# Fitting a minibinder to the ascorbate-specific PTS system EIIA component

This site on the ascorbate-specific PTS system EIIA component mixes oily side chains with histidines, lysines and exposed backbone. A binder faces the problem of covering the nonpolar surface while compensating any polar groups it takes away from water.

Target sequence: MIDEFKELFTALGGNVGLVDKVKDWTEAVRISGELLLQHGCIEPSYIEKMISTCRELGPYIAISPGVAIPHARPEDGAKKVCLSILVVKEGVNFGSHNDPVYVLIAFSTPDKSSHIKVIQQLAKLMMKKGAEMVDRLKKVESEEDILKVLSDLVSK

Starting binder, 86 residues: MTLEEFKEEVAEEIKEYAEGLKDKDPKEAAKELLDFLYSLYVDKLIRGMGIVLNAKGNSEKKFDEFYEAFDEIIDEAEEEIEEEEQ

Predicted structure:
Amino acid sequence: MIDEFKELFTALGGNVGLVDKVKDWTEAVRISGELLLQHGCIEPSYIEKMISTCRELGPYIAISPGVAIPHARPEDGAKKVCLSILVVKEGVNFGSHNDPVYVLIAFSTPDKSSHIKVIQQLAKLMMKKGAEMVDRLKKVESEEDILKVLSDLVSK
Amino acid sequence: MTLEEFKEEVAEEIKEYAEGLKDKDPKEAAKELLDFLYSLYVDKLIRGMGIVLNAKGNSEKKFDEFYEAFDEIIDEAEEEIEEEEQ
């Protein structure tokens, strides 16, 4: 069971964050990207590209109720296949029908193939447990609890 | 939008890009097309996931089918480029 998500958890590592609230969606995206930056996953330019693309194209990264997946292209400064998870307890609005967003899963990949298992495993988690994940994560009291909730979700 | 409608939009985007390459050397055109596909790949997979997550029905099976179709397009383009470089 847990081996079905091995690559997802490897890409995530300890890249988690928890905040009570943010000023707007740009602050949420920036914080989620800074988690990737701090762990050597991306260059600073990647964060700026995530924000500018979302500003230009609208809130396409808000992909399901309560969840956004900030991302940019490999050439925009991605160095490794990584995920980060930022929980915003009060939620943040992107201007999407999926608002409010409580969970941002920022994603980076340096090439076309390194991410395949990670994306497949993320999609599987989202399709089977996504609503439960959002409901439980928005209630956590610590970053450590984020990892515990995720581990518990994939164990069942 | 349905996942089938999204797949059709992605296929048309790829076709239009490829048609814009028709006057180039075939080997160079194939490489440019593959670079284009790589630049779109992750974004289209994530957006396809979102469409499936908002849809009713058997979401996992539909996403797997979408992924396999898109991955086959990439594999075929890579094979054609490798054959031309030999």

All structures here are computer models, and all outcomes are predicted from them rather than measured. Each step makes its swaps in the running best, initially the starting binder. Residues belong to the binder unless identified as the target's.

## Step 1: F63M

What happens when methionine replaces an aromatic ring on helix 3?

Prediction: F63M ranks about the same and is not kept. Like phenylalanine, methionine lies against target A123 and M127, while several neighbouring contacts shift. A flexible nonpolar chain seems able to stand in for the ring.

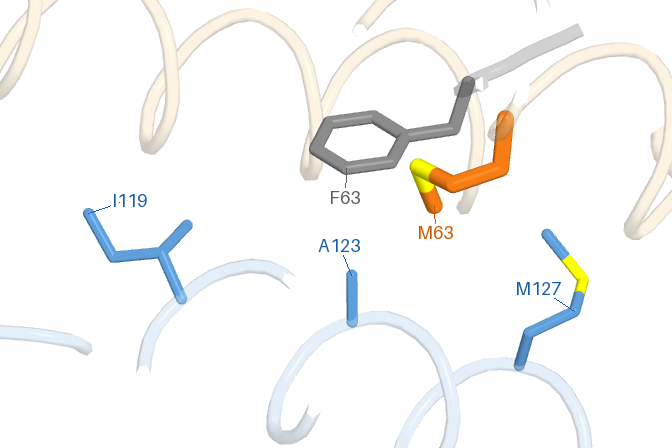
F63M beside target I119, A123 and M127, with the old side chain gray, the new one orange and target residues blue. Each close-up shows one of several predicted models, with close polar atoms joined by dashes; the text goes by what most predictions agree on, which may be fewer bonds.

## Step 2: S39Y and N54H

How do rings fare at these polar positions on helix 2?

Prediction: S39Y with N54H is predicted to bind worse, and the pair is dropped. Beforehand, S39 touches target R73 and N54 hydrogen-bonds to the backbone of target I63. Neither replacement can be placed reliably, so the contacts cannot show which is responsible.

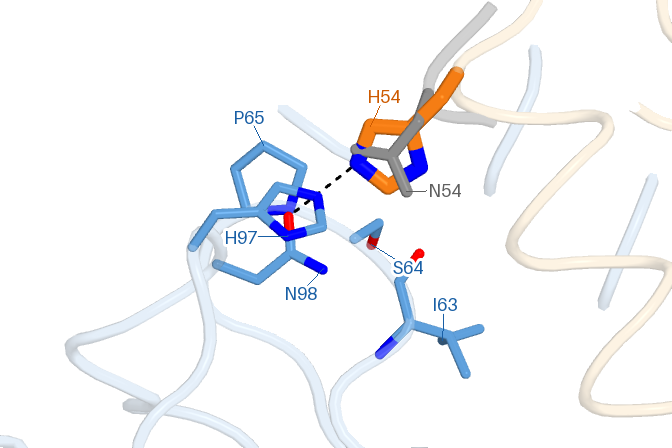
N54H with target I63, S64, P65, H97 and N98.

## Step 3: D25S and Y41Q

What follows from putting serine in a loop and glutamine on helix 2?

Prediction: D25S with Y41Q is predicted to stabilize the complex, and both enter the running best. Position 25 has no lasting target contact in either form. Y41 rests against target K112 and H115, whereas Q41 hydrogen-bonds to that histidine. S39 also gains a hydrogen bond to target R73. An amide plausibly suits this polar patch, though this step cannot separate the swaps.

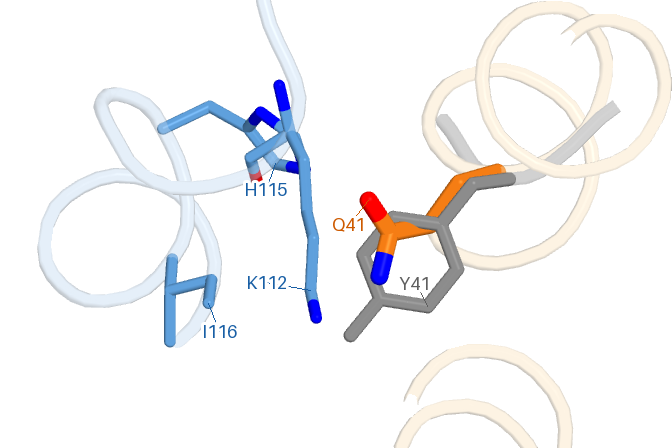
Y41Q with target K112, H115 and I116.

## Step 4: L40I

Does moving a side-chain branch on helix 2 matter?

Prediction: L40I ranks better and is carried forward. Neither residue consistently touches the target, so contacts do not explain the gain. An effect on the binder's internal packing is one possibility.

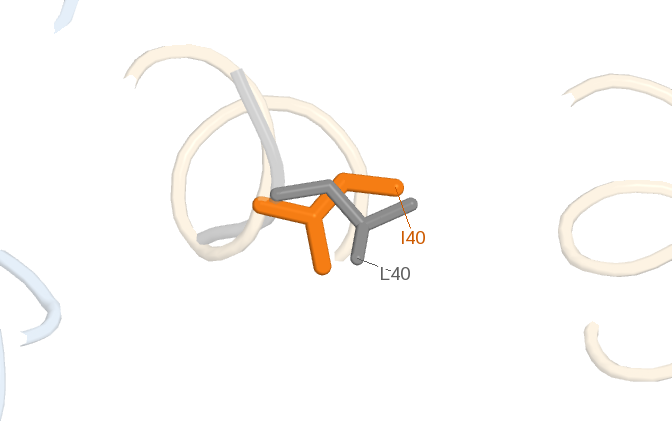
L40I, with no target residue near enough to draw.

## Step 5: S59M and Y67V

What comes of lengthening a loop side chain while shortening one on helix 3?

Prediction: S59M with Y67V gives a better predicted binder, which becomes the running best. Serine and methionine both just graze target M127, and valine keeps tyrosine's contacts with target I116 and Q120. Elsewhere, M49 reaches target I63, while V42 loses target H115 and F63 loses target M127. A compact side chain appears sufficient at 67, but neither swap can be credited alone.

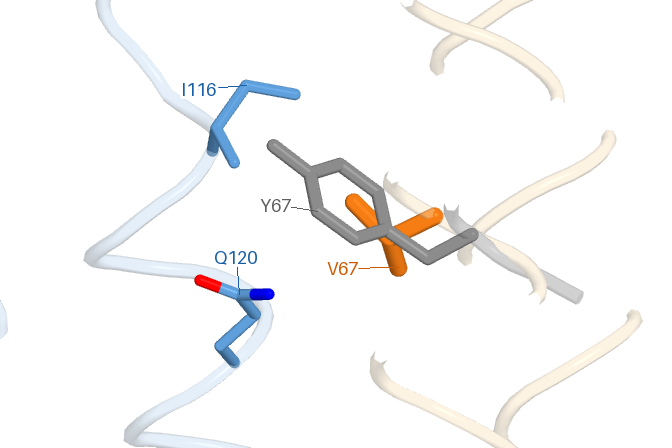
Y67V with target I116 and Q120.

## Step 6: V10I and Y38D

How does the design respond to isoleucine on helix 1 and an acid near a target lysine?

Prediction: V10I with Y38D ranks far worse and is discarded. Position 10 stays outside the interface. D38 still touches target K112, as tyrosine does, but no salt bridge appears. The ring may cover the lysine's hydrocarbon stem in a way that a short, charged group cannot.

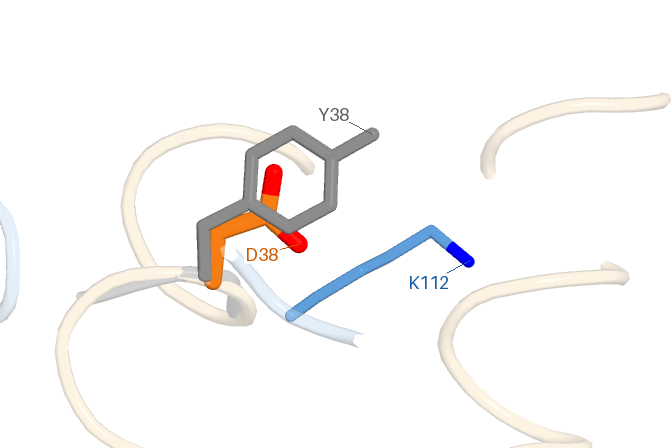
Y38D with target K112.

## Step 7: Y38D and K62R

What if the same aspartate comes with arginine on helix 3?

Prediction: Y38D with K62R is predicted to destabilize the complex greatly, so the running best stands. Neither residue at 62 engages the target consistently, and D38 again replaces tyrosine against target K112. Since this loss and the previous one share Y38D, it is the likely cause.

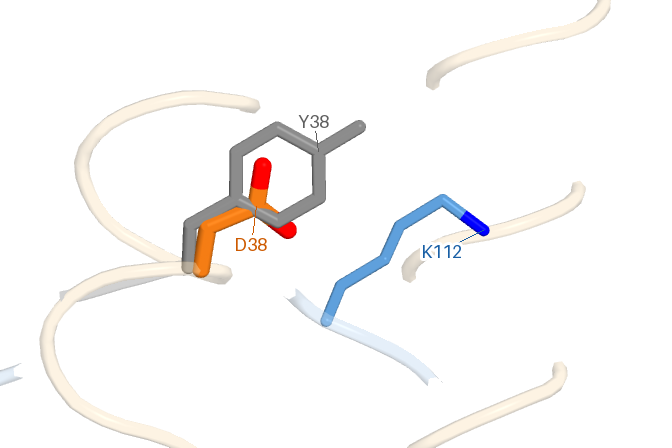
Y38D shown beside target K112.

## Step 8: K27L and V42A

What is the effect of removing a charge and trimming a valine on helix 2?

Prediction: K27L with V42A leaves predicted binding essentially unchanged and is not adopted. Position 27 lacks a regular target partner either way. V42 nestles against target F107 and T109, while alanine only brushes these and target H115 and I119. Target I116 trades contact with V67 for Q41. Valine's full bulk seems dispensable, at least in this pairing.

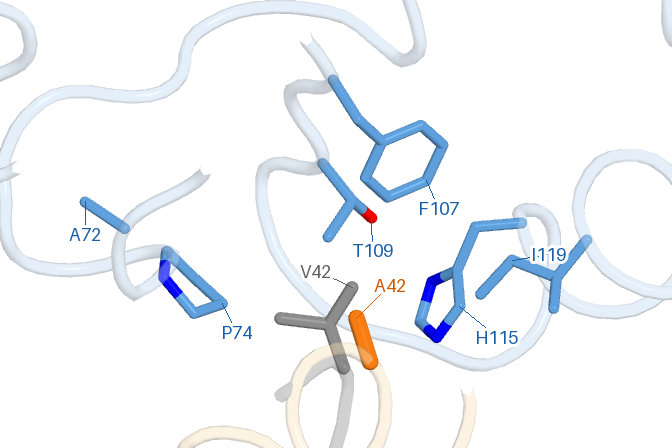
V42A with target A72, P74, F107, T109, H115 and I119.

## Step 9: I74Q

How does an amide compare with a branched hydrocarbon on helix 3?

Prediction: I74Q makes a poorer predicted binder, so isoleucine stays. I74 presses against target K112, which glutamine scarcely reaches, and V52 also loses contact with target M127. As at position 38, the lysine's stem appears to favor a nonpolar neighbour.

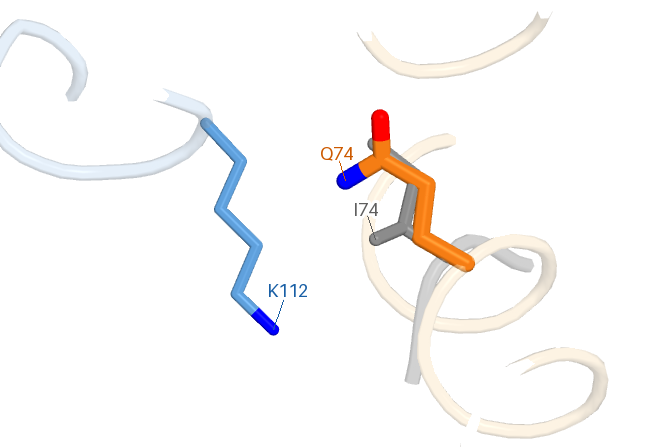
I74Q with target K112.

## Step 10: S39Q and E78D

What happens when a polar side chain grows and an acidic one shrinks?

Prediction: S39Q with E78D is predicted to bind worse and is set aside. In the running best, S39 now hydrogen-bonds to target E75. Glutamine instead bonds to that residue's backbone and lies against target P74 and E75, while binder D35 ends up near the like charge of target E75. Shortening E78 removes its packing and salt bridge with target K112. Either repulsion or lost reach could account for the decline.

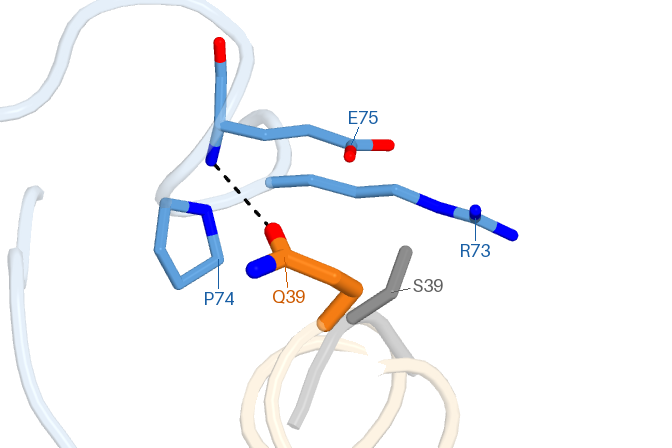
S39Q with target R73, P74 and E75.

## Step 11: Q41R and D75E

Do arginine on helix 2 and a longer acid on helix 3 alter the ranking?

Prediction: Q41R with D75E ranks about level with the running best, which is retained. Q41 hydrogen-bonds to target H115 and the backbone of target K112. Arginine leans on that histidine and bonds to the backbone of target D111. Binder position 75 stays off the interface. Y38 gains target D111 and D71 gains target I116, but E78 loses its salt bridge, so the changes may offset one another.

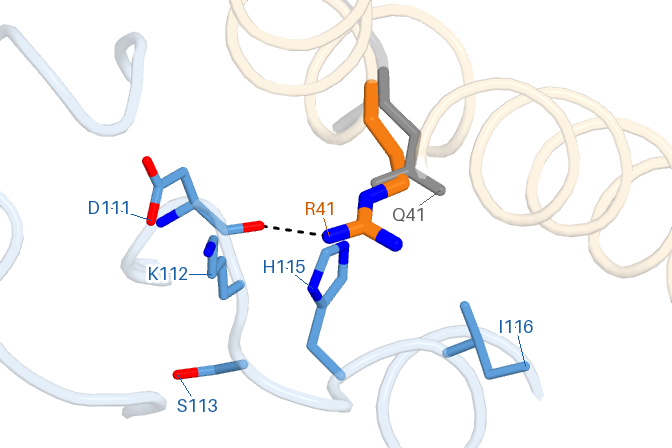
Q41R with target D111, K112, S113, H115 and I116.

## Step 12: Q41Y

What does restoring the original tyrosine at 41 do?

Prediction: Q41Y is predicted to destabilize the complex, and glutamine remains. Tyrosine contacts target K112, H115 and I116 but gives up glutamine's hydrogen bonds, while target I116 exchanges V67 for D71. This isolated reversal supports a role for Y41Q in step 3. Together with the arginine result, it suggests that hydrogen bonding matters more here than packing alone.

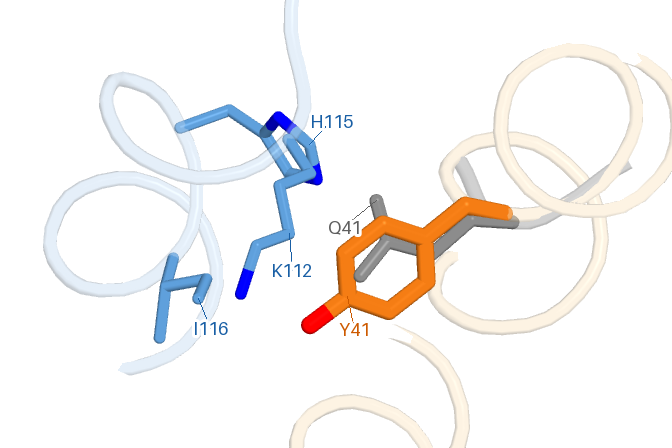
Q41Y with target K112, H115 and I116.

## Step 13: L45Y and D75E

How does a ring at 45 fare alongside the longer acid on helix 3?

Prediction: L45Y with D75E ranks worse, and neither is kept. Tyrosine retains leucine's contact with target I119 and adds target H115, while binder position 75 again has no regular partner. V42 gains target H115, D71 replaces V67 against target I116, and S39 loses its hydrogen bond to target E75. The larger ring may unsettle its neighbours, although it is not tested alone.

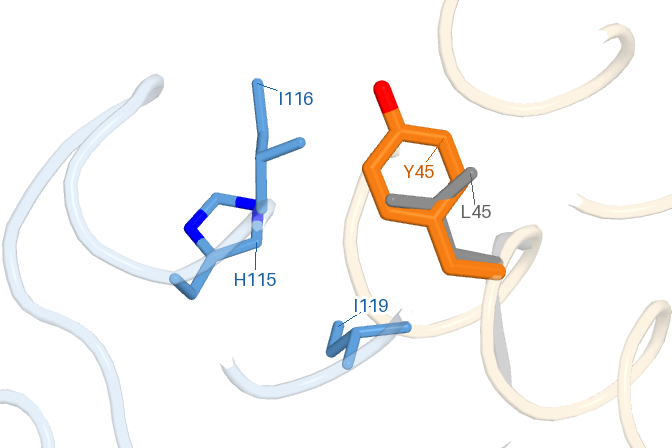
L45Y with target H115, I116 and I119.

## Step 14: V10I

What does the helix 1 swap do by itself?

Prediction: V10I makes no appreciable difference to predicted binding and is left out. Neither residue maintains contact with the target. This strengthens the inference that Y38D causes the large loss in step 6.

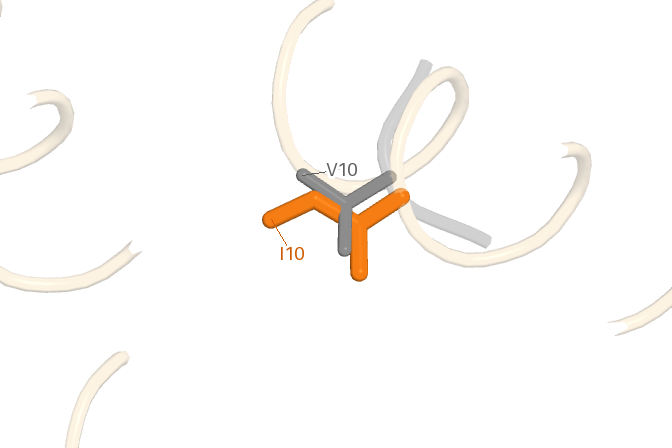
V10I, with no target residue close enough to show.

## Step 15: E60R and F63H

What results from reversing a charge and making a ring polar on helix 3?

Prediction: E60R with F63H is a far poorer predicted binder and is rejected. Arginine keeps glutamate's contacts with target K124 and M127, but loses the salt bridge to that lysine and brings a like charge beside it. F63 sits against target I119 and A123, whereas histidine meets target M127 instead. M49 also loses target I63. Both charge pairing and nonpolar cover probably suffer, in unknown proportions.

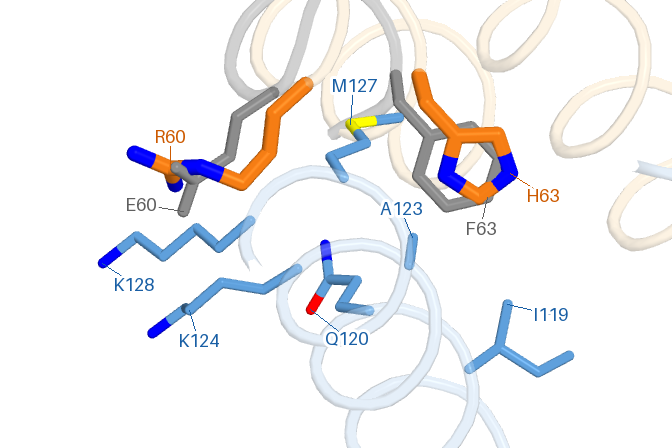
E60R and F63H with target I119, Q120, A123, K124, M127 and K128.

## The overall best design

The design from step 5 carries D25S, L40I, Y41Q, S59M and Y67V. It ranks far better than the start, and its interface is modelled with confidence.

Final sequence: MTLEEFKEEVAEEIKEYAEGLKDKSPKEAAKELLDFLYSIQVDKLIRGMGIVLNAKGNMEKKFDEFVEAFDEIIDEAEEEIEEEEQ

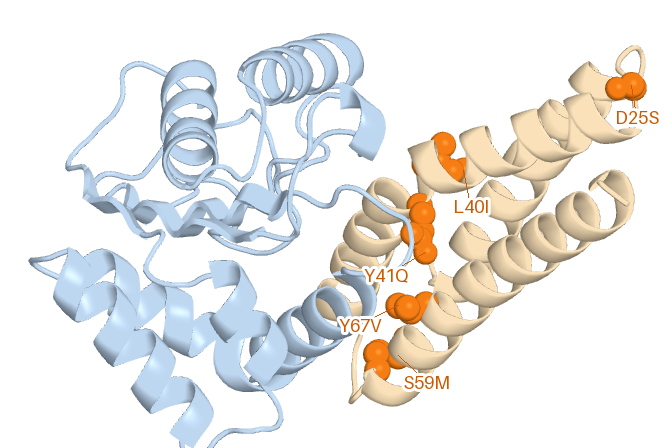
The final complex, with the target pale blue, the binder pale orange and side chains that differ from the start as orange spheres.

## What this target wants

The predictions favor a nonpolar face on helices 2 and 3. V42, L45, I46, M49, V52, L53 and F63 cover a surface including target I63, I69, F107, I119, A123 and M127. Methionine is tolerated at 63, and paired swaps suggest that alanine suffices at 42 and valine at 67.

Around this face, they favor a hydrogen-bonding side chain at 41, such as glutamine, and the hydrophobic bulk of Y38 and I74 against target K112. Glutamates at 60 and 78 form salt bridges with target K124 and K112, respectively. S39, D43 and N54 add modelled hydrogen bonds whose individual worth is untested. Isoleucine is preferred to leucine at 40, outside the interface.

The predictions argue against aspartate at 38, tyrosine at 41 and glutamine at 74. With less certainty, because the swaps come in pairs, they also discourage enlarging 39, 45 or 54, shortening 78, and combining a positive charge at 60 with a polar ring at 63.